Scientist: The target is ribosome maturation factor RimM from Actinomycetes.

Target sequence: MFIVDTADLPTIDDPDEFYDHELEGMRVITVDGTAVGVVREVLHTAAGELLSVKADPDGREVLVPFVSAIVTSVSRETSTVCIDPPDGLLNLDQV

Starting binder: QDYPKISIFNFAKSKNGKFSIKMLEEIIKMLEEFLKRDKDKAELIRKLIDFFKRRLEALKKSQ

In silico complex, binder last:
């Protein structure tokens, strides 16, 4: 079994492409600056990806589709994912 | 060995915030595939599917 240190991975030159481990741990905020939480995991299918976010303060899971209509920016420099979610997306488990 | 990578489509140009019928259908399709595989997230995924289906129906009625 070969173990690869993430520091040895090729640098991604495309500003719109990211490794999963780059996204994991990024802070999630809304476009108005409201803190949402931290990316815990990236979920993959053949049809697309979801971000699993551990939301502040209760640690509940929020699933955010990784699509340009919702994710407005991803910054390696600030380790931040900025989202503009449709109303109610962040509160699906509330009555 | 390749680590998984993802791309965000139209990231640099998409500031529209609008959902198209096609985009909603693709999101719903993605979520339905997750539902088949991920039983420990199934309840949350079903709520998300319902959320986007309601938006899709509303958009179709407005066109």
């Amino acid at each position: 079994m070969f173990i690869v240190d993430t520091a040895d991975l090729p640098t991604i030159d495309d500003p719109d492409e990211f490794y999963d481990h780059e996204l994991e741990g990024m802070r999630v905020i809304t476009v108005d600056g409201t803190a949402v939480g931290v990316v815990r995991e990236v979920l993959h299918t053949a049809a697309g990806e979801l971000l699993s976010v551990k939301a502040d303060p209760d640690g509940r899971e929020v699933l955010v589709p990784f699509v340009s209509a919702i994710v407005t920016s991803v910054s390696r420099e600030t380790s931040t994912v900025c989202i503009d979610p449709p109303d109610g997306l962040l509160n699906l488990d509330q009555v | 060995q390749d680590y998984p990578k993802i791309s965000i489509f139209n990231f640099a140009k998409s500031k529209n915030g609008k959902f198209s019928i096609k985009m909603l259908e693709e999101i719903i399709k993605m979520l339905e595939e997750f539902l088949k595989r991920d039983k420990d997230k199934a309840e949350l995924i079903r709520k998300l599917i319902d959320f986007f289906k309601r938006r899709l129906e509303a958009l179709k009625k407005s066109q």

Colleague: All the structures and effects on binding described here are computed by a prediction model, not measured in a laboratory.

Scientist: What does I8->L/F11->L do to the binder?

Colleague: Binder loop residue I8 makes a backbone hydrogen bond with target D16 and rests against F66, V67, S68 and V71, while binder F11 grazes S68. Predicted affinity is about the same. L8 keeps those contacts, suggesting that either aliphatic side chain fits, and L11 meets target V67. The starting binder remains the parent sequence, which changes only when a candidate scores above it.

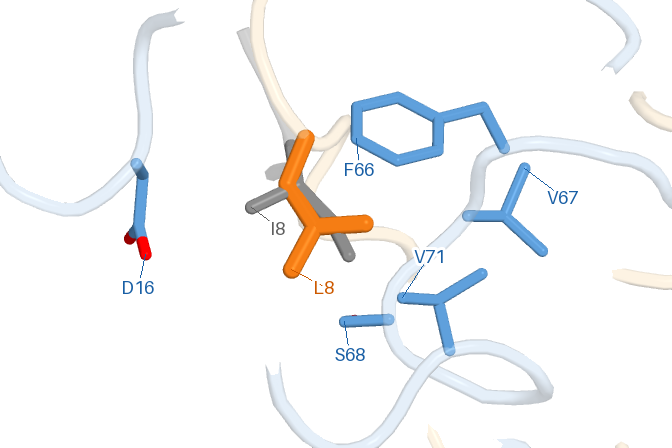
I8->L beside target D16, F66, V67 and V71, with the old side chain gray, the new one orange and target residues blue. Dashes in these pictures mark polar contacts in a single prediction; a bond that most other predictions lack is treated as absent in the text.

Scientist: And K13->R?

Colleague: Binder K13 sits in a loop, with no consistent target contact. The candidate scores level with the parent sequence. Arginine only brushes target S68, probably too little to matter.

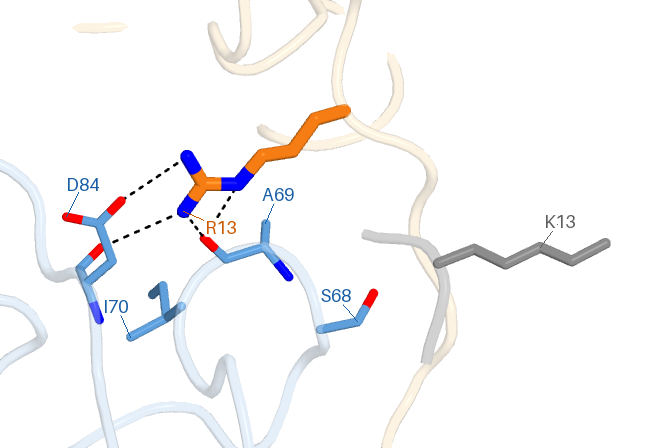
K13->R near target S68, A69, I70 and D84, with the old binder overlaid on the new pose.

Scientist: What about F9->T, in the same loop?

Colleague: Binder F9 hardly reaches target S68. The mutation is predicted to be harmless. T9 hydrogen-bonds to S68 through its backbone, with no evident benefit.

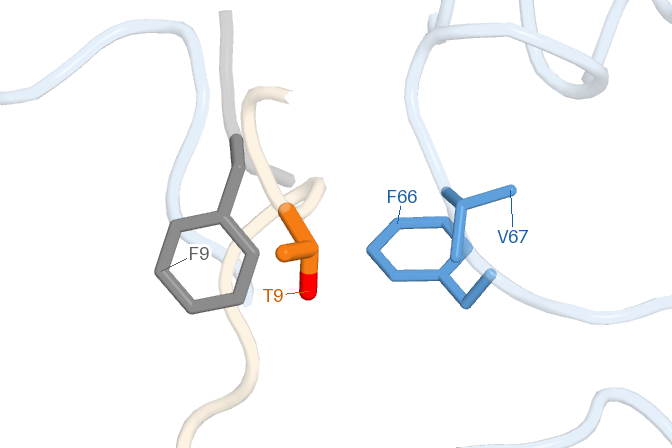
F9->T beside target F66 and V67.

Scientist: How does P4->N fare?

Colleague: Binder P4, just before the strand, lies against target D20 and shares a backbone hydrogen bond with it. Predicted affinity hardly moves. N4 preserves both interactions, so they apparently do not require proline.

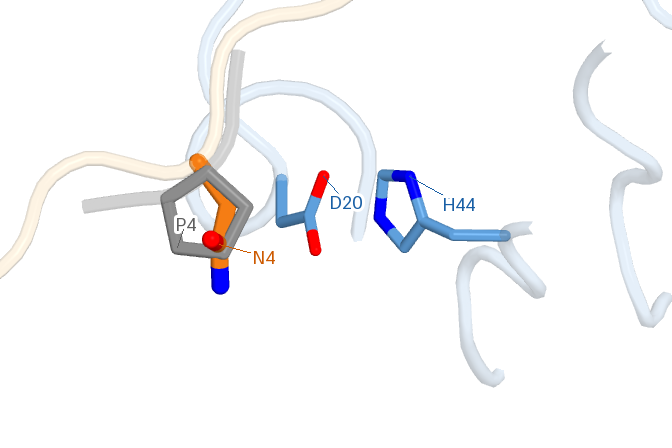
P4->N beside target D20 and H44.

Scientist: What happens with M30->L?

Colleague: M30, in the binder's first helix, spans target A47, G48, E49, L50 and P65. By the model, the candidate is about as likely to bind. Leucine reaches only A47 and G48, suggesting that methionine's extra reach is dispensable.

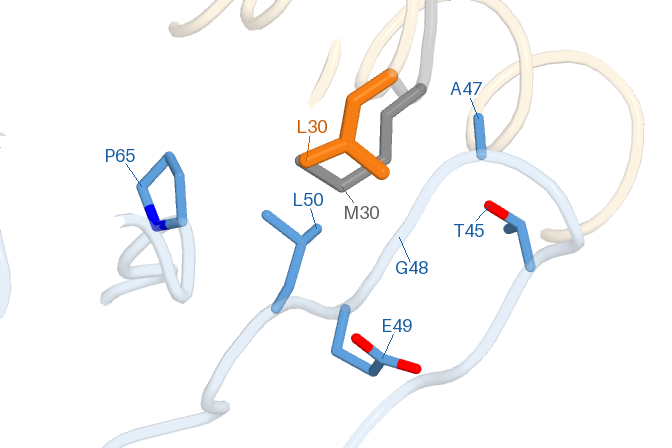
M30->L among target A47, G48, E49, L50 and P65.

Scientist: And K18->F/K47->W?

Colleague: Binder loop residue K18 skims target A69, and K47, in the second helix, leans on target L92. This pair is predicted to bind more weakly. F18 finds no lasting partner, while W47 touches target L92 and D93. Losing positive charges against an acidic target may hurt, but neither mutation is isolated.

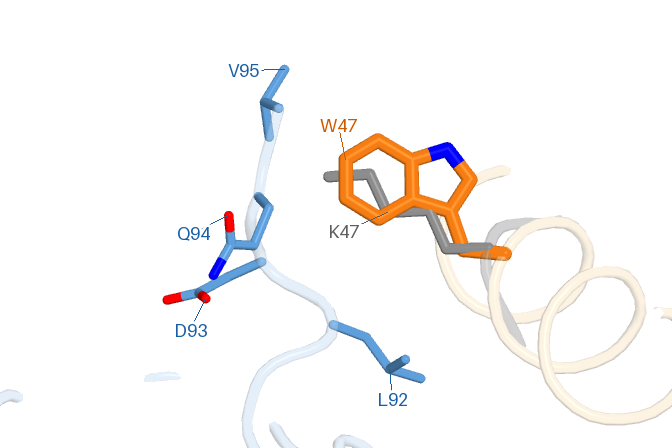
K47->W near target L92, D93, Q94 and V95.

Scientist: What about S14->N/K47->D?

Colleague: Binder S14 lightly touches target S68, and K47 again starts against L92. The pair is predicted to be neutral. Both replacements keep those contacts. Since even charge reversal is tolerated at binder position 47, lost charge there is an unlikely explanation for the previous result.

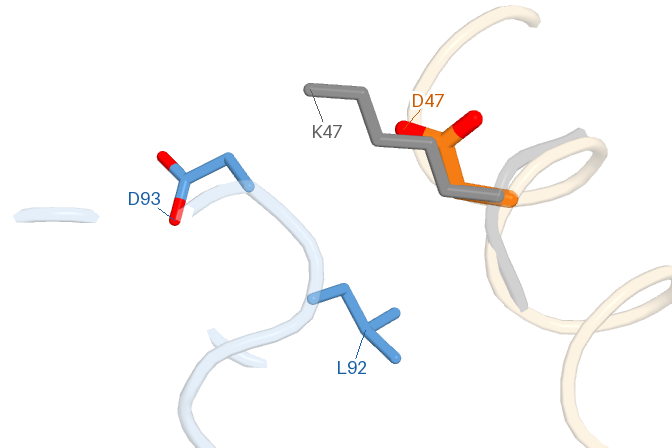
K47->D beside target L92 and D93.

Scientist: How does M30->F/K41->E/K47->F/F51->S come out?

Colleague: Binder M30 covers the target patch around G48, K41 forms a salt bridge with target E61, K47 meets L92, and F51 covers the target loop P86 to L89, plus L92. The candidate scores far below the parent sequence. The model cannot place it reliably, so its contacts are unknown. Repulsion from E61 and loss of the F51 ring are plausible contributors.

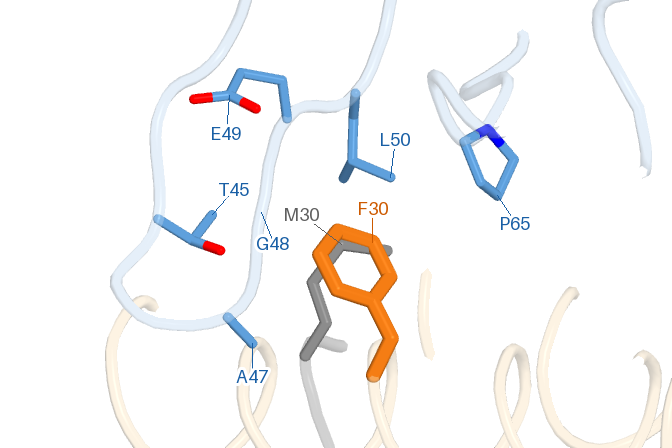
M30->F with target T45, A47, G48, L50 and P65.

Scientist: And I8->R/F11->Y/M30->N/F51->Y?

Colleague: Binder I8 and F11 lie around target S68, M30 by G48, and F51 on the P86 loop. Predicted affinity is essentially unchanged. R8 trades its old contacts for a salt bridge with target D14 and contact with E17, Y11 makes only glancing contacts, and N30 hydrogen-bonds to target T45. Y51 keeps the ring's packing and adds hydrogen bonds to the target backbone. These gains may be offset by losses, including binder P4's bond to target D20.

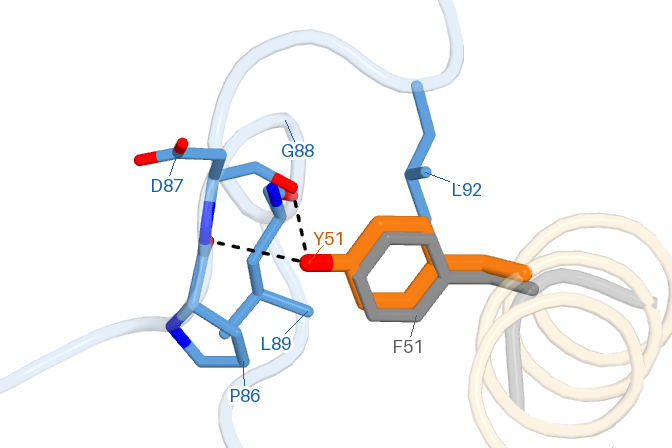
F51->Y against target P86, D87, G88, L89 and L92.

Scientist: What does I6->A/S7->R do?

Colleague: Both lie in the binder's strand. I6 pairs its backbone with target F18 and contacts L23, V42, H44, E49 and F66, while S7 only skirts D16, E17 and F66. The candidate is predicted to bind much more tightly and becomes the parent sequence. A6 keeps the backbone pairing and touches E49 and F66. R7 forms salt bridges with target D14 and E17, and its backbone bonds to E49. Arginine likely suits this acidic patch, and alanine may let the strand settle, but their contributions are not separated.

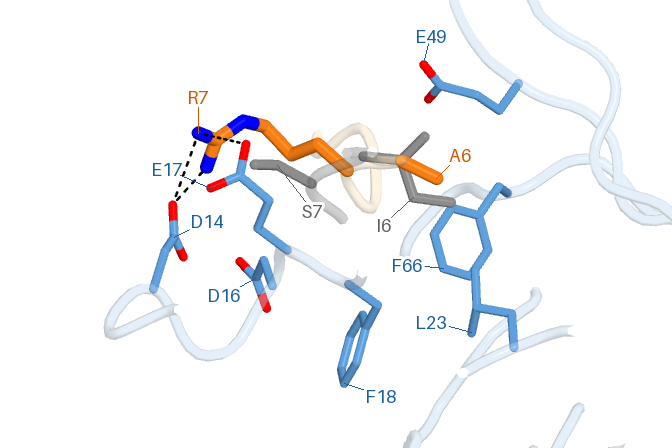
I6->A/S7->R among target D14, E17, F18, E49 and F66.

Scientist: From there, what about A6->I/F9->L/S14->G/M23->G?

Colleague: Binder A6 pairs with target F18, and F9 with the backbone of F66 and S68. Binder S14 has no stable partner, and M23 touches target A69. Predicted affinity is lower. I6 regains its old packing and L9 keeps the backbone bonds, but neither glycine holds a contact. Glycine at 23 may destabilize the first helix, so isoleucine cannot be singled out.

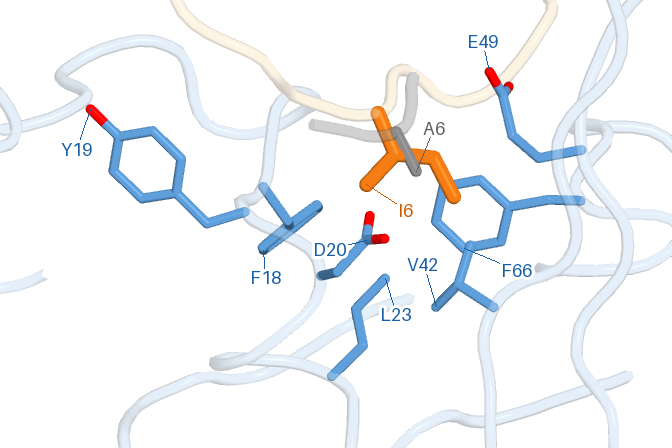
A6->I among target F18, L23, V42, E49 and F66.

Scientist: And I27->Y alone?

Colleague: I27, in the binder's first helix, sits against target V67. The mutation is predicted to be harmful. Tyrosine also reaches target P65, but binder M23 loses A69, and M30 loses G48 and P65. The larger ring may crowd its neighbors off the surface.

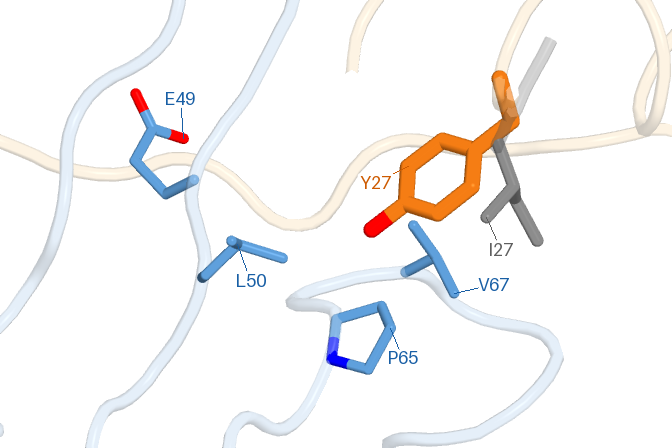
I27->Y near target E49, L50, P65 and V67.

Scientist: How about R7->T/E33->Y?

Colleague: Binder R7 bridges to target D14 and E17, and E33, in the first helix, contacts target T45. This candidate is less likely to bind, by the model. Y33 still meets T45, whereas T7 touches target D16 and keeps the backbone bond to E49 but has no salt bridges. Their loss is the likelier cause.

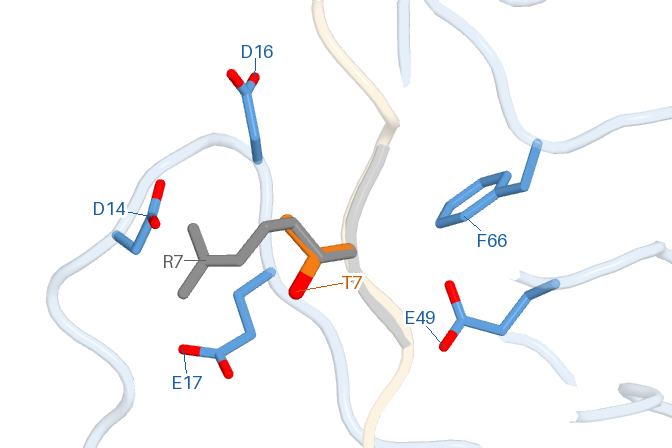
R7->T near target D14, D16, E17 and E49.

Scientist: What does I8->L do by itself?

Colleague: Binder I8 now nestles against target D16, F66, V67 and S68. The candidate scores about even with the parent sequence. Leucine retains these neighbors and adds V71, again suggesting that the two side chains are interchangeable here.

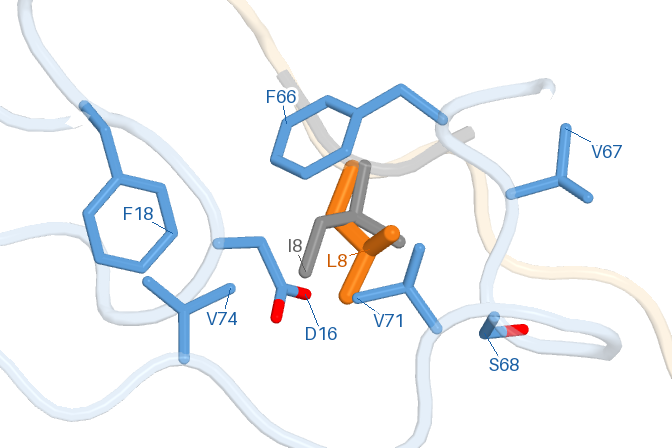
I8->L among target D16, F66, V67, S68 and V71.

Scientist: And R55->K?

Colleague: R55, in the binder's second helix, rests on target P86. Predicted affinity is similar. Lysine instead hydrogen-bonds to the backbone of target D87, perhaps an even exchange.

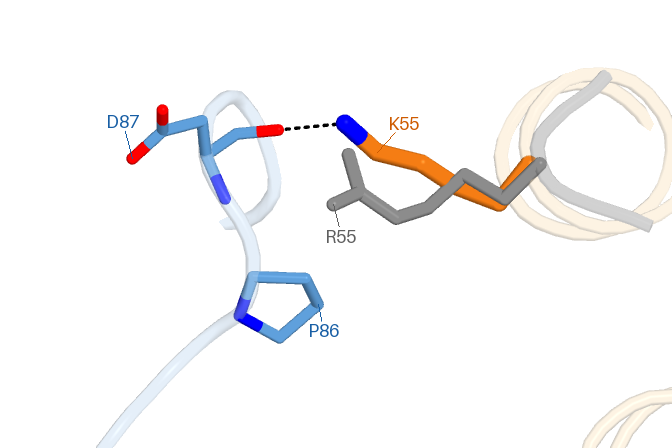
R55->K beside target P86 and D87.

Scientist: What happens with P4->Y/I8->L/F19->I/F34->N?

Colleague: Binder P4 meets target D20, and I8 the patch around F66. Binder F19 covers target A69, I70 and P86, while F34, in the first helix, spreads over L43 to T45 and G48 to L50. The candidate is predicted to bind more weakly. Y4 and L8 keep their backbone bonds, but I19 retains only P86, and N34 only T45 and L50. Since I8->L alone is neutral, the lost aromatic packing is a reasonable suspect, though Y4 could contribute.

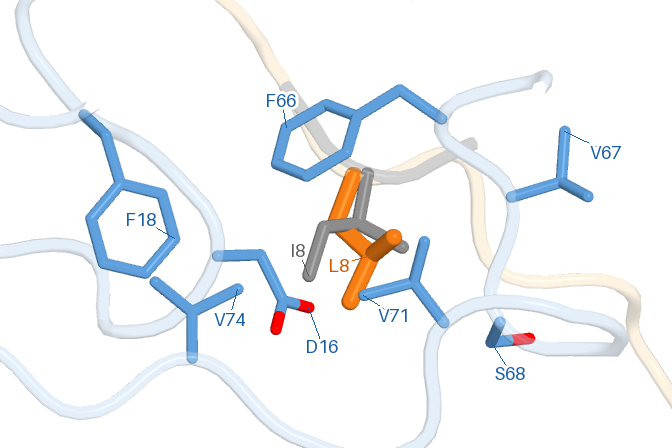
I8->L with target D16, F18, F66, V67 and V71.

Scientist: And K41->N/F51->Q?

Colleague: Binder K41, between the helices, touches target L43 and pairs with the charge of E61, and F51 lies across the target's P86 loop. Predicted affinity is far lower. N41 loses the salt bridge. Q51 bonds to the backbone of target D87 but packs against only G88 and L92. Both candidates that remove this lysine and this ring score far below their parent sequences, suggesting that at least one of the two matters greatly.

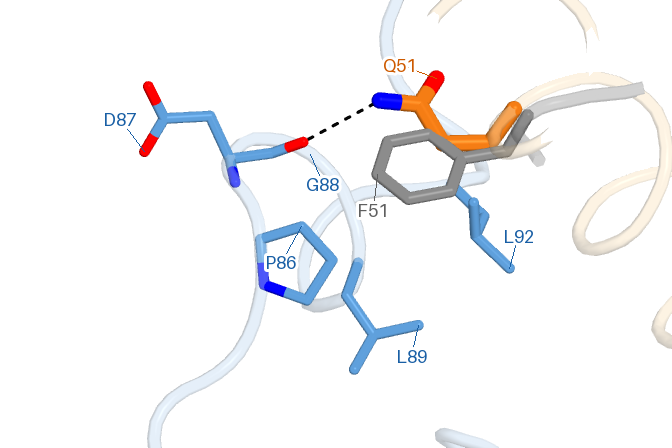
F51->Q against target P86, D87, G88, L89 and L92.

Scientist: What about D38->Y?

Colleague: Binder D38, in the loop after the first helix, just grazes target L43. The mutation is predicted to be helpful and joins the parent sequence. Tyrosine lies against L43 and hydrogen-bonds to the backbone of target H44. A ring with a hydroxyl probably suits this mix of hydrophobic side chain and exposed backbone.

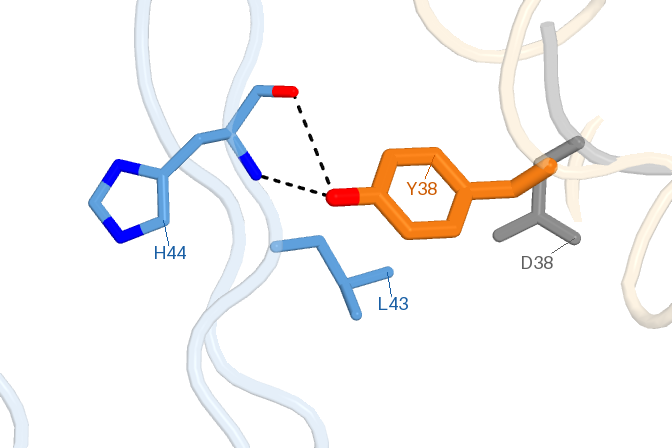
D38->Y beside target L43 and H44.

Scientist: How does Q1->S/F9->L/A12->K/K13->R fare?

Colleague: Binder Q1 brushes target V4. F9 contacts target A47, G48 and V67 and pairs with the backbone of F66 and S68. Binder A12 has no regular partner, and K13 touches target A69. The candidate is predicted to bind more tightly and is carried forward. S1 has no stable contact, L9 keeps the backbone bonds, and K12 skims S68. R13 forms a salt bridge with target D84 and bonds to the backbone of A69 and D84, while binder F11 gains a backbone bond with A69. R13 looks influential, but K13->R alone is neutral in the starting binder, so any benefit probably depends on other mutations.

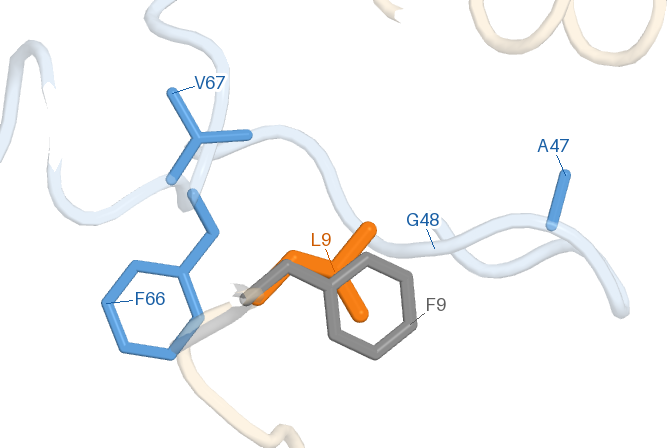
F9->L near target A47, G48, F66 and V67.

Scientist: Which design is best overall?

Colleague: That one, which carries Q1->S/I6->A/S7->R/F9->L/A12->K/K13->R/D38->Y. It scores far above the starting binder, and its interface is predicted with confidence.

Its sequence is: SDYPKARILNFKRSKNGKFSIKMLEEIIKMLEEFLKRYKDKAELIRKLIDFFKRRLEALKKSQ

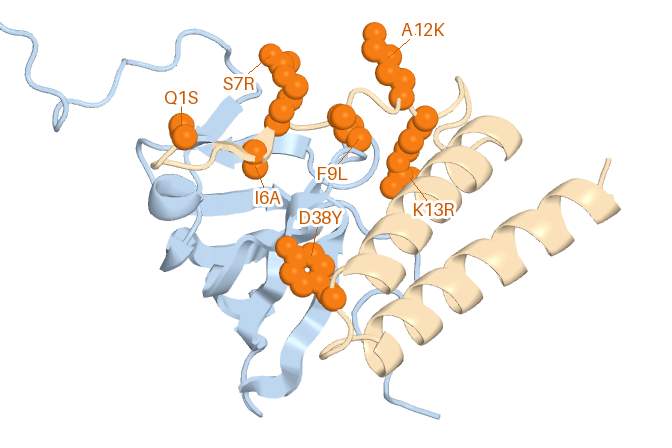
The whole final complex, with the target pale blue, the binder pale orange and side chains that differ from the start as orange spheres.

Scientist: So what does this target want from a binder?

Colleague: The predictions favor an extended binder segment whose backbone, at positions 4, 6, 8, 9 and 11, pairs with target D20, F18, D16, F66, S68 and A69. Along it, they favor a small residue at 6 together with arginine at 7, facing the acidic patch around target D14, and accept isoleucine or leucine at 8. In the best design, binder R13 and K41 also meet acidic partners, target D84 and E61.

Elsewhere they favor aromatic rings on the binder: phenylalanine at 19 near target I70, phenylalanine at 34 and tyrosine at 38 by target L43 and H44, and phenylalanine or tyrosine at 51 on the target's P86 loop. Among these, only tyrosine at 38 has its benefit isolated by a single mutation.

They disfavor a bulky tyrosine at binder position 27. From combined mutations, and so with less certainty, they also argue against glycine in the first helix, losing the positive charge at 7 or 41, and replacing the interface rings with smaller or nonaromatic polar side chains.